# Reshaping a nanobody against a Nitrospinaceae helix-turn-helix protein

The target was a putative helix-turn-helix motif protein from Nitrospinaceae, possibly a single domain of it. The site spanned several helices and their neighbouring loops, mixing hydrophobic, polar and charged side chains.

Target sequence: MIEKIGNDIPGHEDSNQPKSVGGRLRYWRKLSSLRLVDLAATINVSQGSLSDLENDKSLPSATTLTGLCRKTDVNICWLLTGEGDMIKEKDAVDKDVSAFKEVVRLMSDNDFKRTVHRLVKIFERGTPTQKAQIKGFMAGVETD

Starting nanobody: EVQLVESGGGLVQAGGSLRLSCVASGIISNFVSIAWYRQPPGNERDWVATISWRMITYADSVKGRFTVSRDNAKNTLYLQMNSLEPEDTATYYCWDIKHLIWGQGTLVTVSS

The two are predicted to dock like this:
């Protein structure tokens, strides 16, 4: 019965997404029935690093994101922004891998790295208006 | 409509083997993430194994004895259970992570 109000999974919140990258990672991991130790081993990071990430004590590194992208079904865009589907599709996987290789390549650019960090902060702590403004600006720039 | 149907449960002697099947119908992708759970009589549902894209993980209590595999042509996930012990007695369920649905369960009884 609680699952009809929330969902069939204990602890799921119907109207609220987790608000942070770490919160969404933990939410996905718990729903996927993955222990922290197993996920950490799969994506080749330490349990401590992954725990810090899930508790919002750190941001995901490019290595962590690469591992999640290549080894798991989590949608990286959803993980980083809270938007879209939590679980990626087969076609989305191919697109995500290509896009993520671009991100990893660009992380050596200090302007890009700084921009990514600022974007994450806006989506974690920003107002709905700030998020909408950034999404609108990015969509406008992308219309080639 | 999406449904998960488990089958292959039954009575088996300790040390024996069973193969469970989880067949998905409706909107099925060969890349859907699915987990096996089990619920021993009178206990909570416990995690057994997860298959998610390229990752397969097992609970410590079944590692080395249970193997998950899939047949993409049949949209079927299998749980091969070897060296069964009485404590493996439970109703076994599929959990579809993407659609957040449970199957109906199949009972496995392991006698000593």
């Amino acid at each position: 019965m609680i699952e009809k109000i929330g969902n069939d999974i204990p602890g799921h919140e119907d109207s609220n997404q987790p608000k942070s990258v770490g919160g969404r990672l933990r939410y996905w991991r718990k729903l996927s029935s993955l222990r922290l130790v197993d996920l950490a081993a799969t994506i080749n990071v330490s349990q401590g690093s992954l725990s810090d990430l899930e508790n919002d004590k750190s941001l995901p590194s490019a290595t962590t994101l690469t591992g999640l992208c290549r080894k798991t079904d989590v949608n990286i865009c959803w993980l980083l922004t809270g938007e879209g589907d939590m679980i990626k599709e087969k076609d989305a996987v191919d697109k995500d891998v290509s896009a993520f290789k671009e991100v990893v390549r660009l992380m050596s650019d200090n302007d890009f790295k700084r921009t990514v960090h600022r974007l994450v902060k806006i989506f974690e702590r920003g107002t709905p208006t700030q998020k909408a403004q950034i999404k609108g600006f990015m969509a406008g720039v992308e219309t080639d | 409509e999406v449904q998960l149907v488990e089958s292959g449960g039954g009575l088996v002697q300790a040390g024996g083997s069973l193969r469970l099947s989880c067949v998905a119908s409706g909107i099925i992708s060969n890349f859907v993430s699915i987990a096996w759970y089990r619920q021993p009589p009178g206990n909570e549902r416990d995690w057994v194994a997860t298959i998610s894209w390229r990752m397969i993980t097992y609970a410590d209590s079944v590692k080395g004895r249970f193997t998950v595999s899939r047949d993409n042509a049949k949209n079927t996930l299998y749980l091969q259970m070897n060296s069964l012990e009485p404590e493996d007695t439970a109703t076994y369920y599929c959990w579809d992570i993407k659609h957040l649905i449970w199957g109906q369960g199949t009972l496995v009884t392991v006698s000593s």

Numbering runs sequentially along each chain, not by an antibody scheme. All structures and binding effects came from computational prediction, not from experiments.

At the start, the binder's CDR2 lay against target Leu34, Asp38, Thr42 and Thr72, and its CDR3 against target Leu31, Ser32 and Ile87. Framework residues also took part, with binder Asp60 forming a salt bridge to target Arg35. Each round modified the reference, meaning the best design so far, which was replaced only when a variant surpassed it.

## Round 1: I28T/K98R/L100R

I28T/K98R/L100R was predicted to be favorable for binding and became the reference. In CDR3, binder Leu100 had rested on target Leu31, whereas Arg100 hydrogen-bonded to target Tyr27. Binder Arg98 preserved the lysine's packing on target Ile87 and salt bridge to Glu89. Position 28 in CDR1 made no lasting contact with either side chain. The new hydrogen bond may have helped, but the pose also shifted and shed contacts elsewhere.

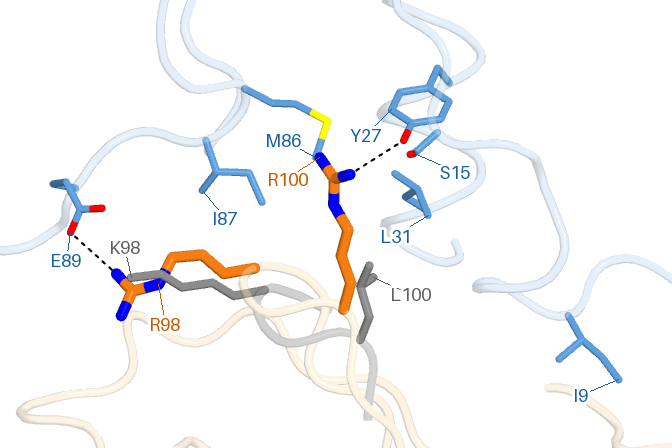
K98R/L100R near target Tyr27, Leu31, Ile87 and Glu89, with old side chains gray, new ones orange and target residues blue. Only one of the repeated predictions is pictured each time, with dashes for its possible hydrogen bonds; the text goes by what most predictions agree on, which may be fewer bonds.

## Round 2: S52G/Y58L

Predicted binding with S52G/Y58L worsened, and the reference stayed. In CDR2, Ser52 had only grazed target Asp73, and Tyr58 target Arg35. The variant could not be placed reliably, which such faint contacts do not explain. Glycine may have made the loop too flexible.

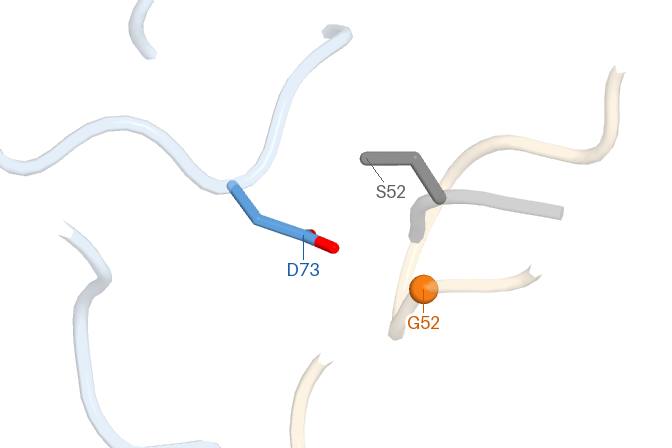
S52G beside target Asp73.

## Round 3: T50S/I97E/R100G

With T50S/I97E/R100G in place, the binder was expected to hold the target far more loosely, and no dependable pose emerged. Binder Thr50 had hydrogen-bonded to the target Ser33 backbone and packed on Leu34. Binder Ile97 had lain against target Ser32, and Arg100 had bonded to target Tyr27. Glutamate at 97 probably put a charge where it was poorly solvated, while glycine removed the side chain reaching the tyrosine.

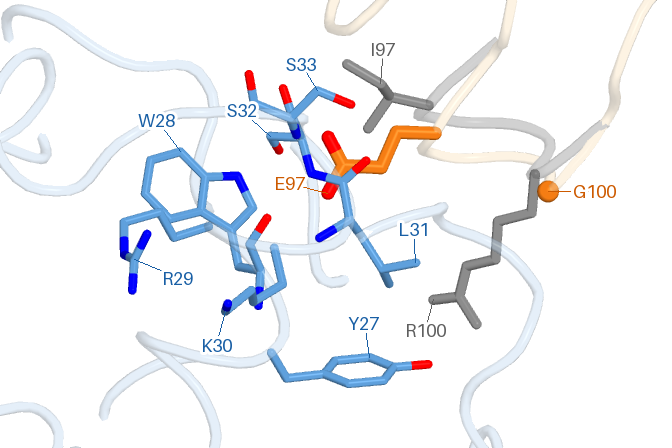
I97E/R100G laid onto the earlier pose, near target Tyr27, Leu31 and Ser32.

## Round 4: S29L/S33G/W53V

The predicted change in binding for S29L/S33G/W53V was a large decrease, with no trustworthy placement. Binder Ser33 in CDR1 had hydrogen-bonded to target Asp73, which a glycine has no side chain to do. Trp53 in CDR2 had covered target Thr72 and Val93, and valine offers much less surface. Binder Ser29 had no regular partner. The loss could not be assigned to any one substitution.

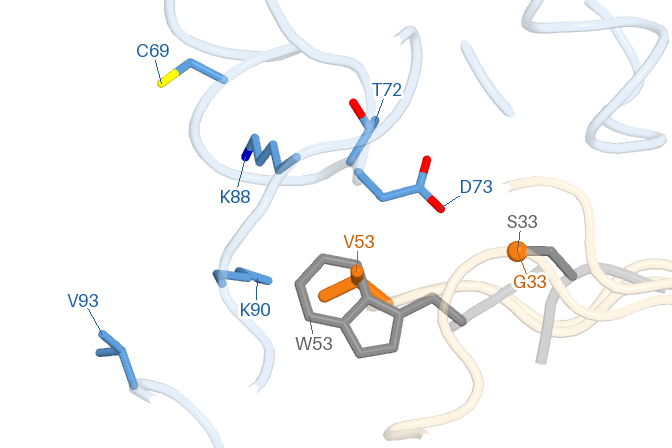
W53V/S33G near target Thr72, Asp73 and Val93.

## Round 5: F31M/R98L

F31M/R98L was predicted to be strongly unfavorable, and its pose was uncertain. Binder Phe31 in CDR1 had leaned on target Glu89 and Lys90, while Arg98 had packed on target Ile87 and paired with Glu89. Leucine can pack but cannot form a salt bridge, a plausible cost beside this charged loop.

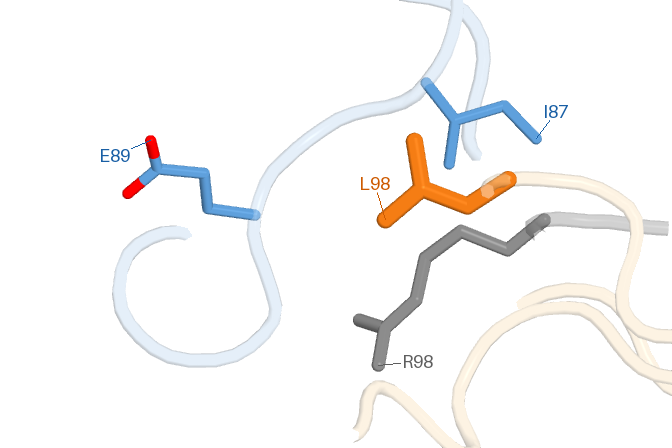
R98L near target Ile87 and Glu89.

## Round 6: W53Y/M55T/I97R/R100M

Modelled binding with W53Y/M55T/I97R/R100M worsened sharply, leaving no credible complex. Binder Met55 had stretched across target Leu34, Thr42 and Thr72, a span probably beyond threonine. The variant also shrank the ring that met target Thr72, put a charge where binder Ile97 met target Ser32, and removed the arginine bonded to target Tyr27. Any of these could have contributed.

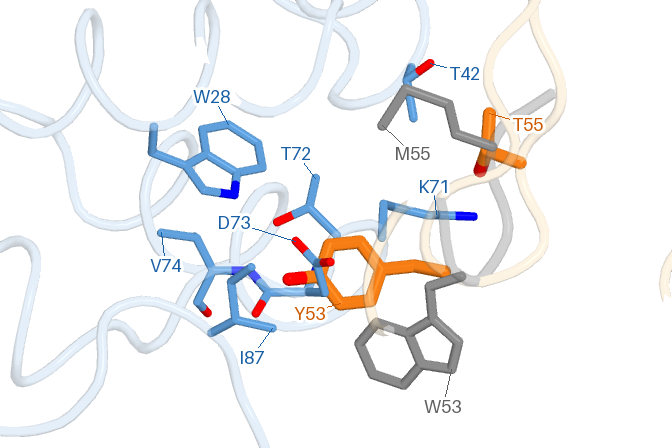
W53Y/M55T laid onto the earlier pose, near target Thr42, Thr72 and Asp73.

## Round 7: F31D/R54Y

Once F31D/R54Y was introduced, the binder was predicted to bind more tightly, and it became the reference. Arg54 in CDR2 had lacked a stable partner, but Tyr54 packed on target Leu34, Lys71, Thr72 and Asp73. Binder Asp31 gave up the phenylalanine's contacts with target Glu89 and Lys90. The pose shifted, and binder Met55 reached target Asp38. Tyrosine's broad ring and polar tip plausibly suited this mixed surface, though the two substitutions were not separated.

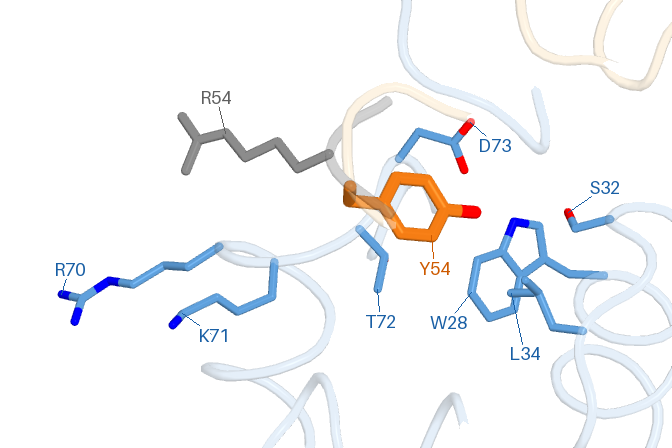
R54Y near target Leu34, Lys71, Thr72 and Asp73.

## Round 8: S29L/V32D/S33T/I34M

For S29L/V32D/S33T/I34M, the computed change in binding was an increase, and these CDR1 substitutions were carried forward. Binder Ser33 had by then lost steady contact, whereas Thr33 hydrogen-bonded to target Asp73 and packed on target Ser32. Threonine keeps the hydroxyl and adds a methyl group, which may have filled this spot better. The other substituted positions made no sustained contact. Elsewhere, binder Ile97 gained packing on target Leu31, and Trp53 traded target Asp73 for Lys71.

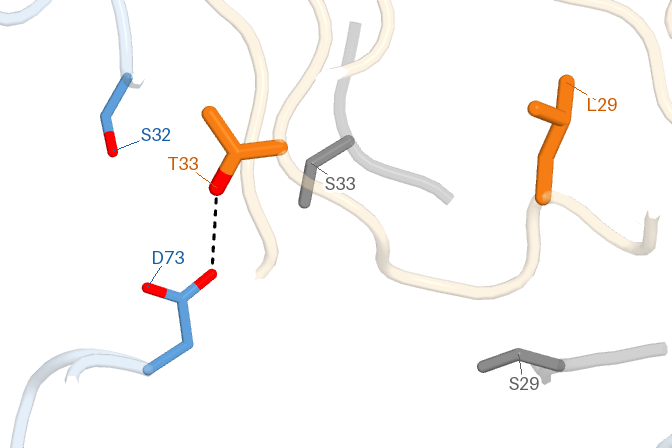
S33T/S29L near target Ser32 and Asp73, with the old binder laid onto the new pose.

## Round 9: A35S/Y54Q/M55S

A35S/Y54Q/M55S was modelled as highly unfavorable and was discarded. Binder Ser35 gained a hydrogen bond to target Ser33, and Gln54 gained one to the target Arg70 backbone. However, Gln54 retained only target Lys71 from the tyrosine's packing. Ser55 merely brushed target Thr42, where methionine had also covered Leu34 and Asp38. The new hydrogen bonds apparently could not repay the lost surface.

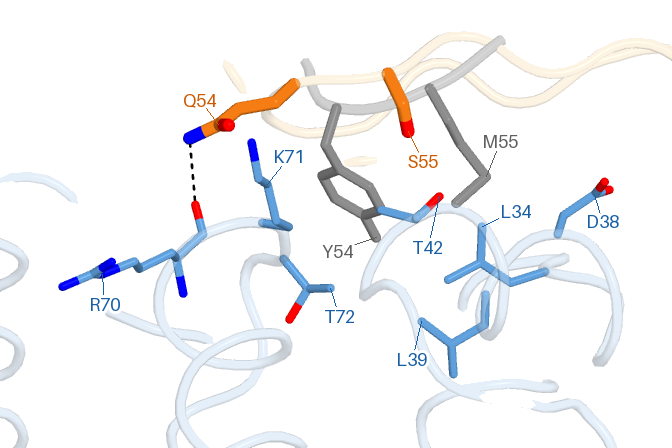
Y54Q/M55S near target Leu34, Asp38, Thr42, Arg70 and Lys71.

## Round 10: G26S/A35E

Expected binding with G26S/A35E fell steeply, and the binder's position was unresolved. In CDR1, Gly26 had made no steady contact, while Ala35 sat just within reach of target Ser33. A long, charged glutamate may have crowded that space, although replacing the glycine could also have strained the loop.

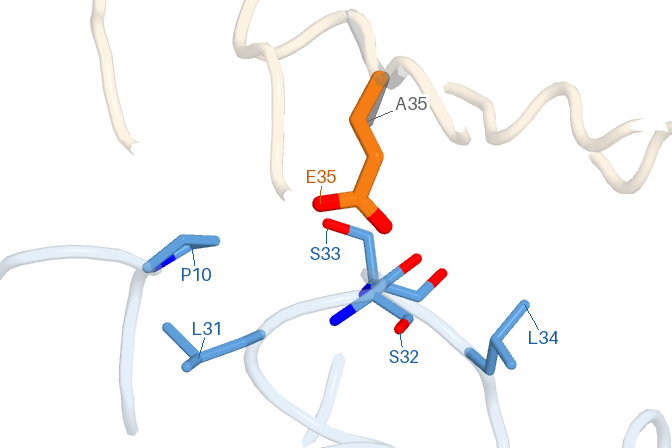
A35E laid onto the earlier pose, near target Pro10, Leu31 and Ser33.

## Round 11: T33G/Y54K/W95S

Carrying T33G/Y54K/W95S, the binder was predicted to bind much more loosely and found no convincing pose. Trp95 in CDR3 had packed on target Pro10 and Gly11 and hydrogen-bonded to the Leu31 backbone, a double role serine is probably too short to fill. The variant also removed the binder hydroxyl facing target Asp73 and replaced the ring lying on target Lys71 with a like charge.

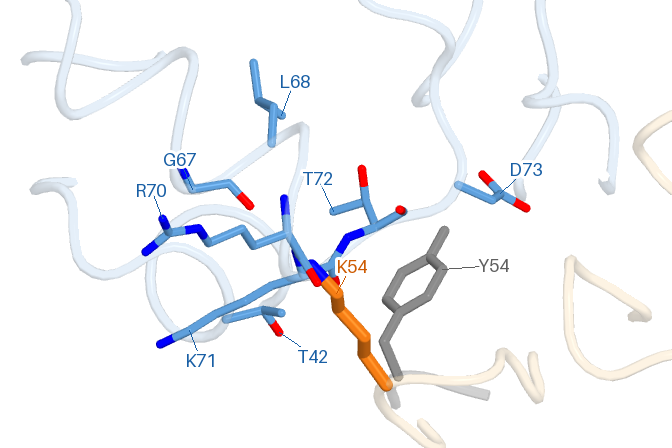
Y54K laid onto the earlier pose, near target Arg70, Lys71, Thr72 and Asp73.

## Round 12: R98G/R100K

The modelled effect of R98G/R100K was a large decrease in binding, without a reliable pose. In the reference, binder Arg98 packed on target Ile87 and hydrogen-bonded to the Lys88 backbone, and glycine removed that side chain. Lysine at 100 kept the charge but may not have matched arginine's reach toward target Tyr27. The cost of this conservative substitution alone remained unknown.

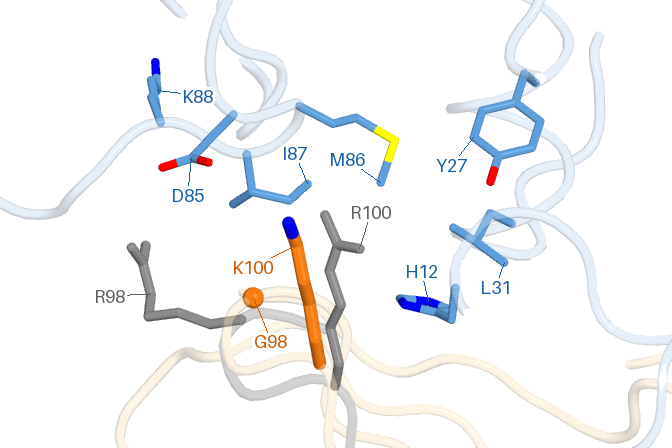
R100K/R98G near target Tyr27, Ile87 and Lys88.

## Round 13: T50V/A59K

T50V/A59K was predicted to be very unfavorable and was set aside. In CDR2, Val50 still packed on target Ser33 but lost threonine's hydrogen bond to its backbone. Binder Lys59 found no partner, whereas alanine had skimmed target Glu3, and framework Trp47 lost contact with target Ile5. Valine resembles threonine in shape, so the missing hydroxyl was a likely contributor, though it was not tested alone.

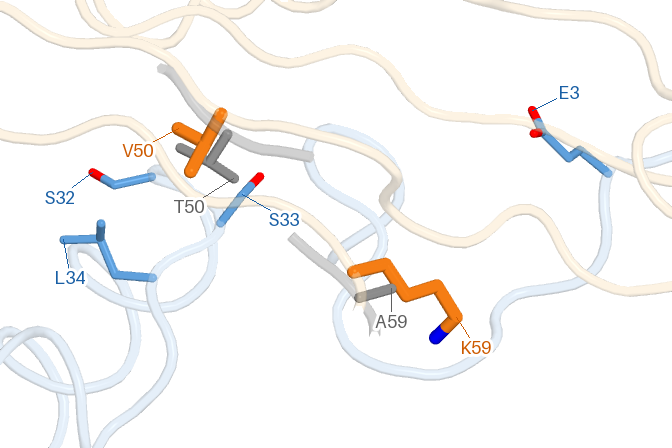
T50V/A59K near target Glu3, Ser33 and Leu34.

## Round 14: I27H/T28V/T57Y/W95G

Computed binding with I27H/T28V/T57Y/W95G worsened greatly, and no firm placement was found. Glycine removed the binder tryptophan that met target Pro10, Gly11 and Leu31. Valine lacked the hydroxyl with which binder Thr28 had bonded to target Glu102, and tyrosine added bulk where Thr57 met target Asp38. Binder Ile27 had been marginal. As in round 11, the loss of Trp95 was a suspect among several.

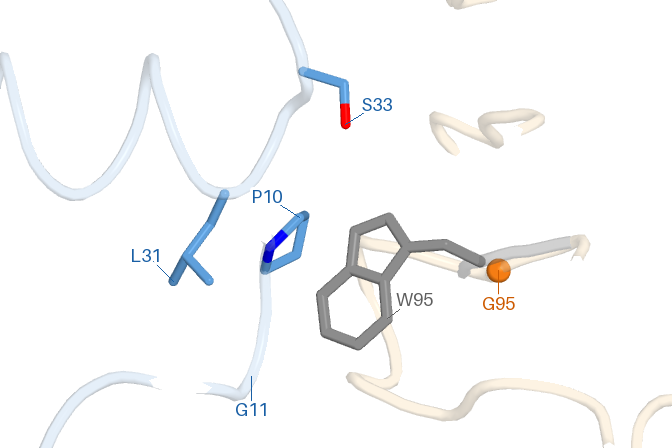
W95G laid onto the earlier pose, near target Pro10, Gly11 and Leu31.

## Round 15: Y54I/Y58R

With Y54I/Y58R, the binder was expected to bind more loosely, so the reference stood. Binder Ile54 packed only on target Lys71, giving up Leu34, Thr72 and Asp73, and Met55 lost target Asp38. Position 58 remained at the fringe of target Arg35, now with a like charge. New contacts from binder Trp47 and Thr50 did not compensate, suggesting that hydrophobicity alone could not replace the tyrosine ring.

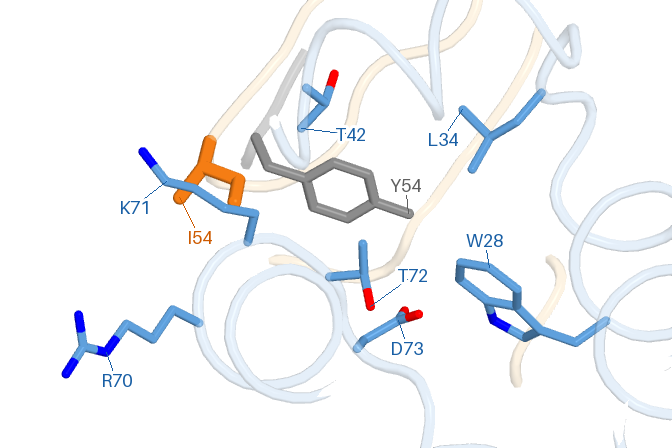
Y54I near target Leu34, Lys71, Thr72 and Asp73.

## Round 16: S52T/W53R

The predicted change in binding for S52T/W53R was an increase, making it the reference. In CDR2, Thr52 came lightly against target Leu34, while Arg53 made no lasting contact in place of the tryptophan's packing on target Lys71 and Thr72. Binder Tyr54 also lost target Leu34 and Asp73.

The benefit seemed indirect. Binder Asp32 formed a salt bridge with target Lys90, Trp47 hydrogen-bonded to the target Ser33 backbone, and Ile97 packed on target Ile87. Trp53 was therefore replaceable here, despite the losses in rounds 4 and 6.

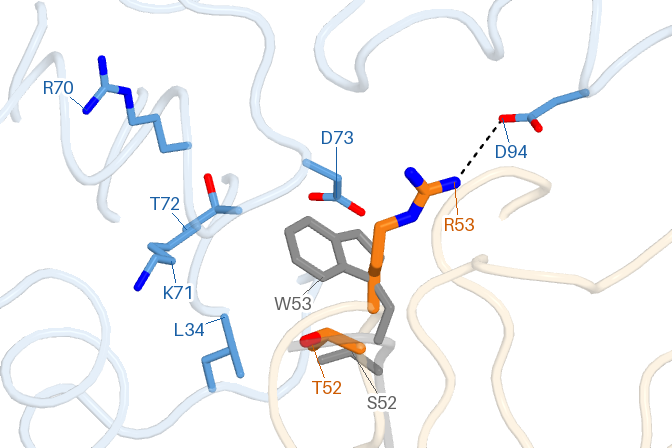
W53R/S52T near target Leu34, Lys71 and Thr72.

## Round 17: I27Q/Y54E/Y58D

I27Q/Y54E/Y58D was computed to be strongly unfavorable and was not kept. Binder Glu54 made no steady contact, although the tyrosine had lain against positively charged target Arg70 and Lys71, as well as Thr72. Binder positions 27 and 58 stayed peripheral, and binder Asp32 came close to the like charge of target Asp73. Complementary charge apparently could not stand in for packing.

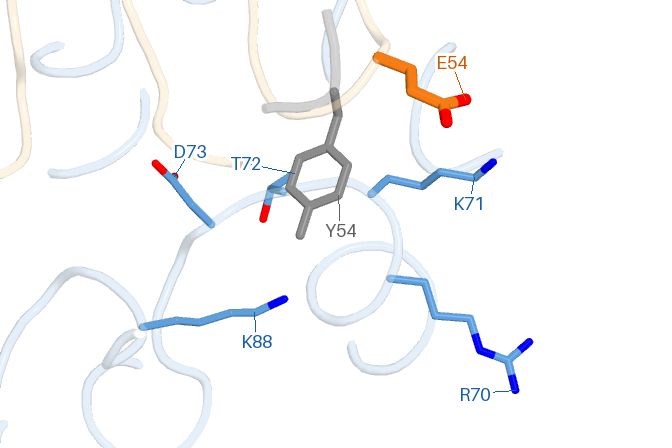
Y54E near target Arg70, Lys71 and Thr72.

## Round 18: Y54R/R98L

Predicted binding with Y54R/R98L dropped sharply, and the reference was unchanged. Binder Arg54 hydrogen-bonded to the target Arg70 backbone but packed only on Lys71. Leu98 kept target Ile87 and removed a like charge near Lys90, yet lost the packing on Lys90 and the bond to the Lys88 backbone. Neighbouring binder Ile97 also left target Met86 and Ile87, suggesting that Arg98 had helped seat CDR3.

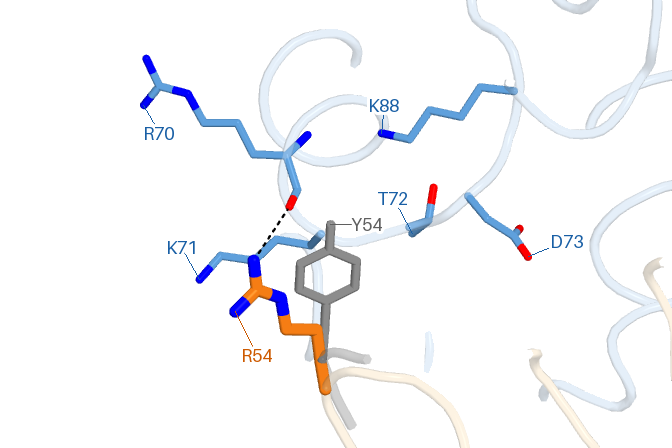
Y54R near target Arg70, Lys71 and Thr72.

## What the predictions favor

The best design came from round 16 and carried I28T/S29L/F31D/V32D/S33T/I34M/S52T/W53R/R54Y/K98R/L100R. It was predicted to bind far better than the start, with a confidently modelled interface.

Final nanobody: EVQLVESGGGLVQAGGSLRLSCVASGITLNDDTMAWYRQPPGNERDWVATITRYMITYADSVKGRFTVSRDNAKNTLYLQMNSLEPEDTATYYCWDIRHRIWGQGTLVTVSS

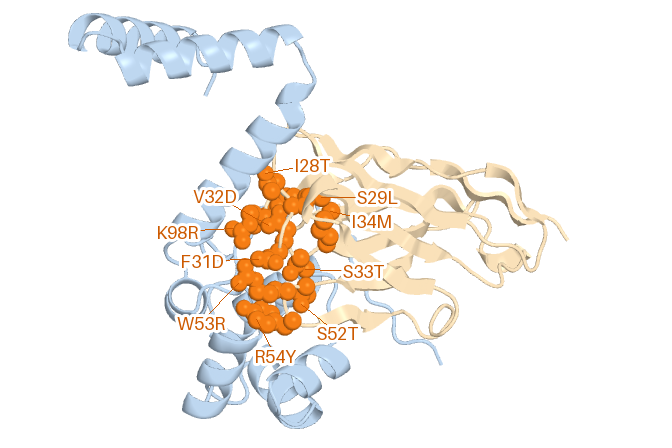
The final complex, with the target pale blue, the binder pale orange and side chains that differ from the start as orange spheres.

Substitutions always came in groups, so preferences at single positions are inferences. In CDR2, the predictions favored tyrosine at 54 against target Arg70, Lys71 and Thr72, and a long hydrophobic methionine at 55 over target Leu34 and Thr42. Threonine suited binder positions 50 and 33, offering hydroxyls to the target Ser33 backbone and Asp73, respectively.

In CDR3, they favored tryptophan at 95 against target Pro10, Gly11 and Leu31, and hydrophobic isoleucine at 97 between target Leu31 and Ile87. Long, hydrogen-bonding arginines suited 98 and 100, reaching the target Lys88 backbone and Tyr27. Binder Asp32, Asp46 and Asp60 complemented target Lys90, Lys4 and Arg35, although the latter two aspartates were never varied.

The predictions argued against shrinking these packing side chains, removing the hydroxyls, placing charge at binder positions 35 or 97, or giving up the ring at 54 for a hydrogen bond or a complementary charge.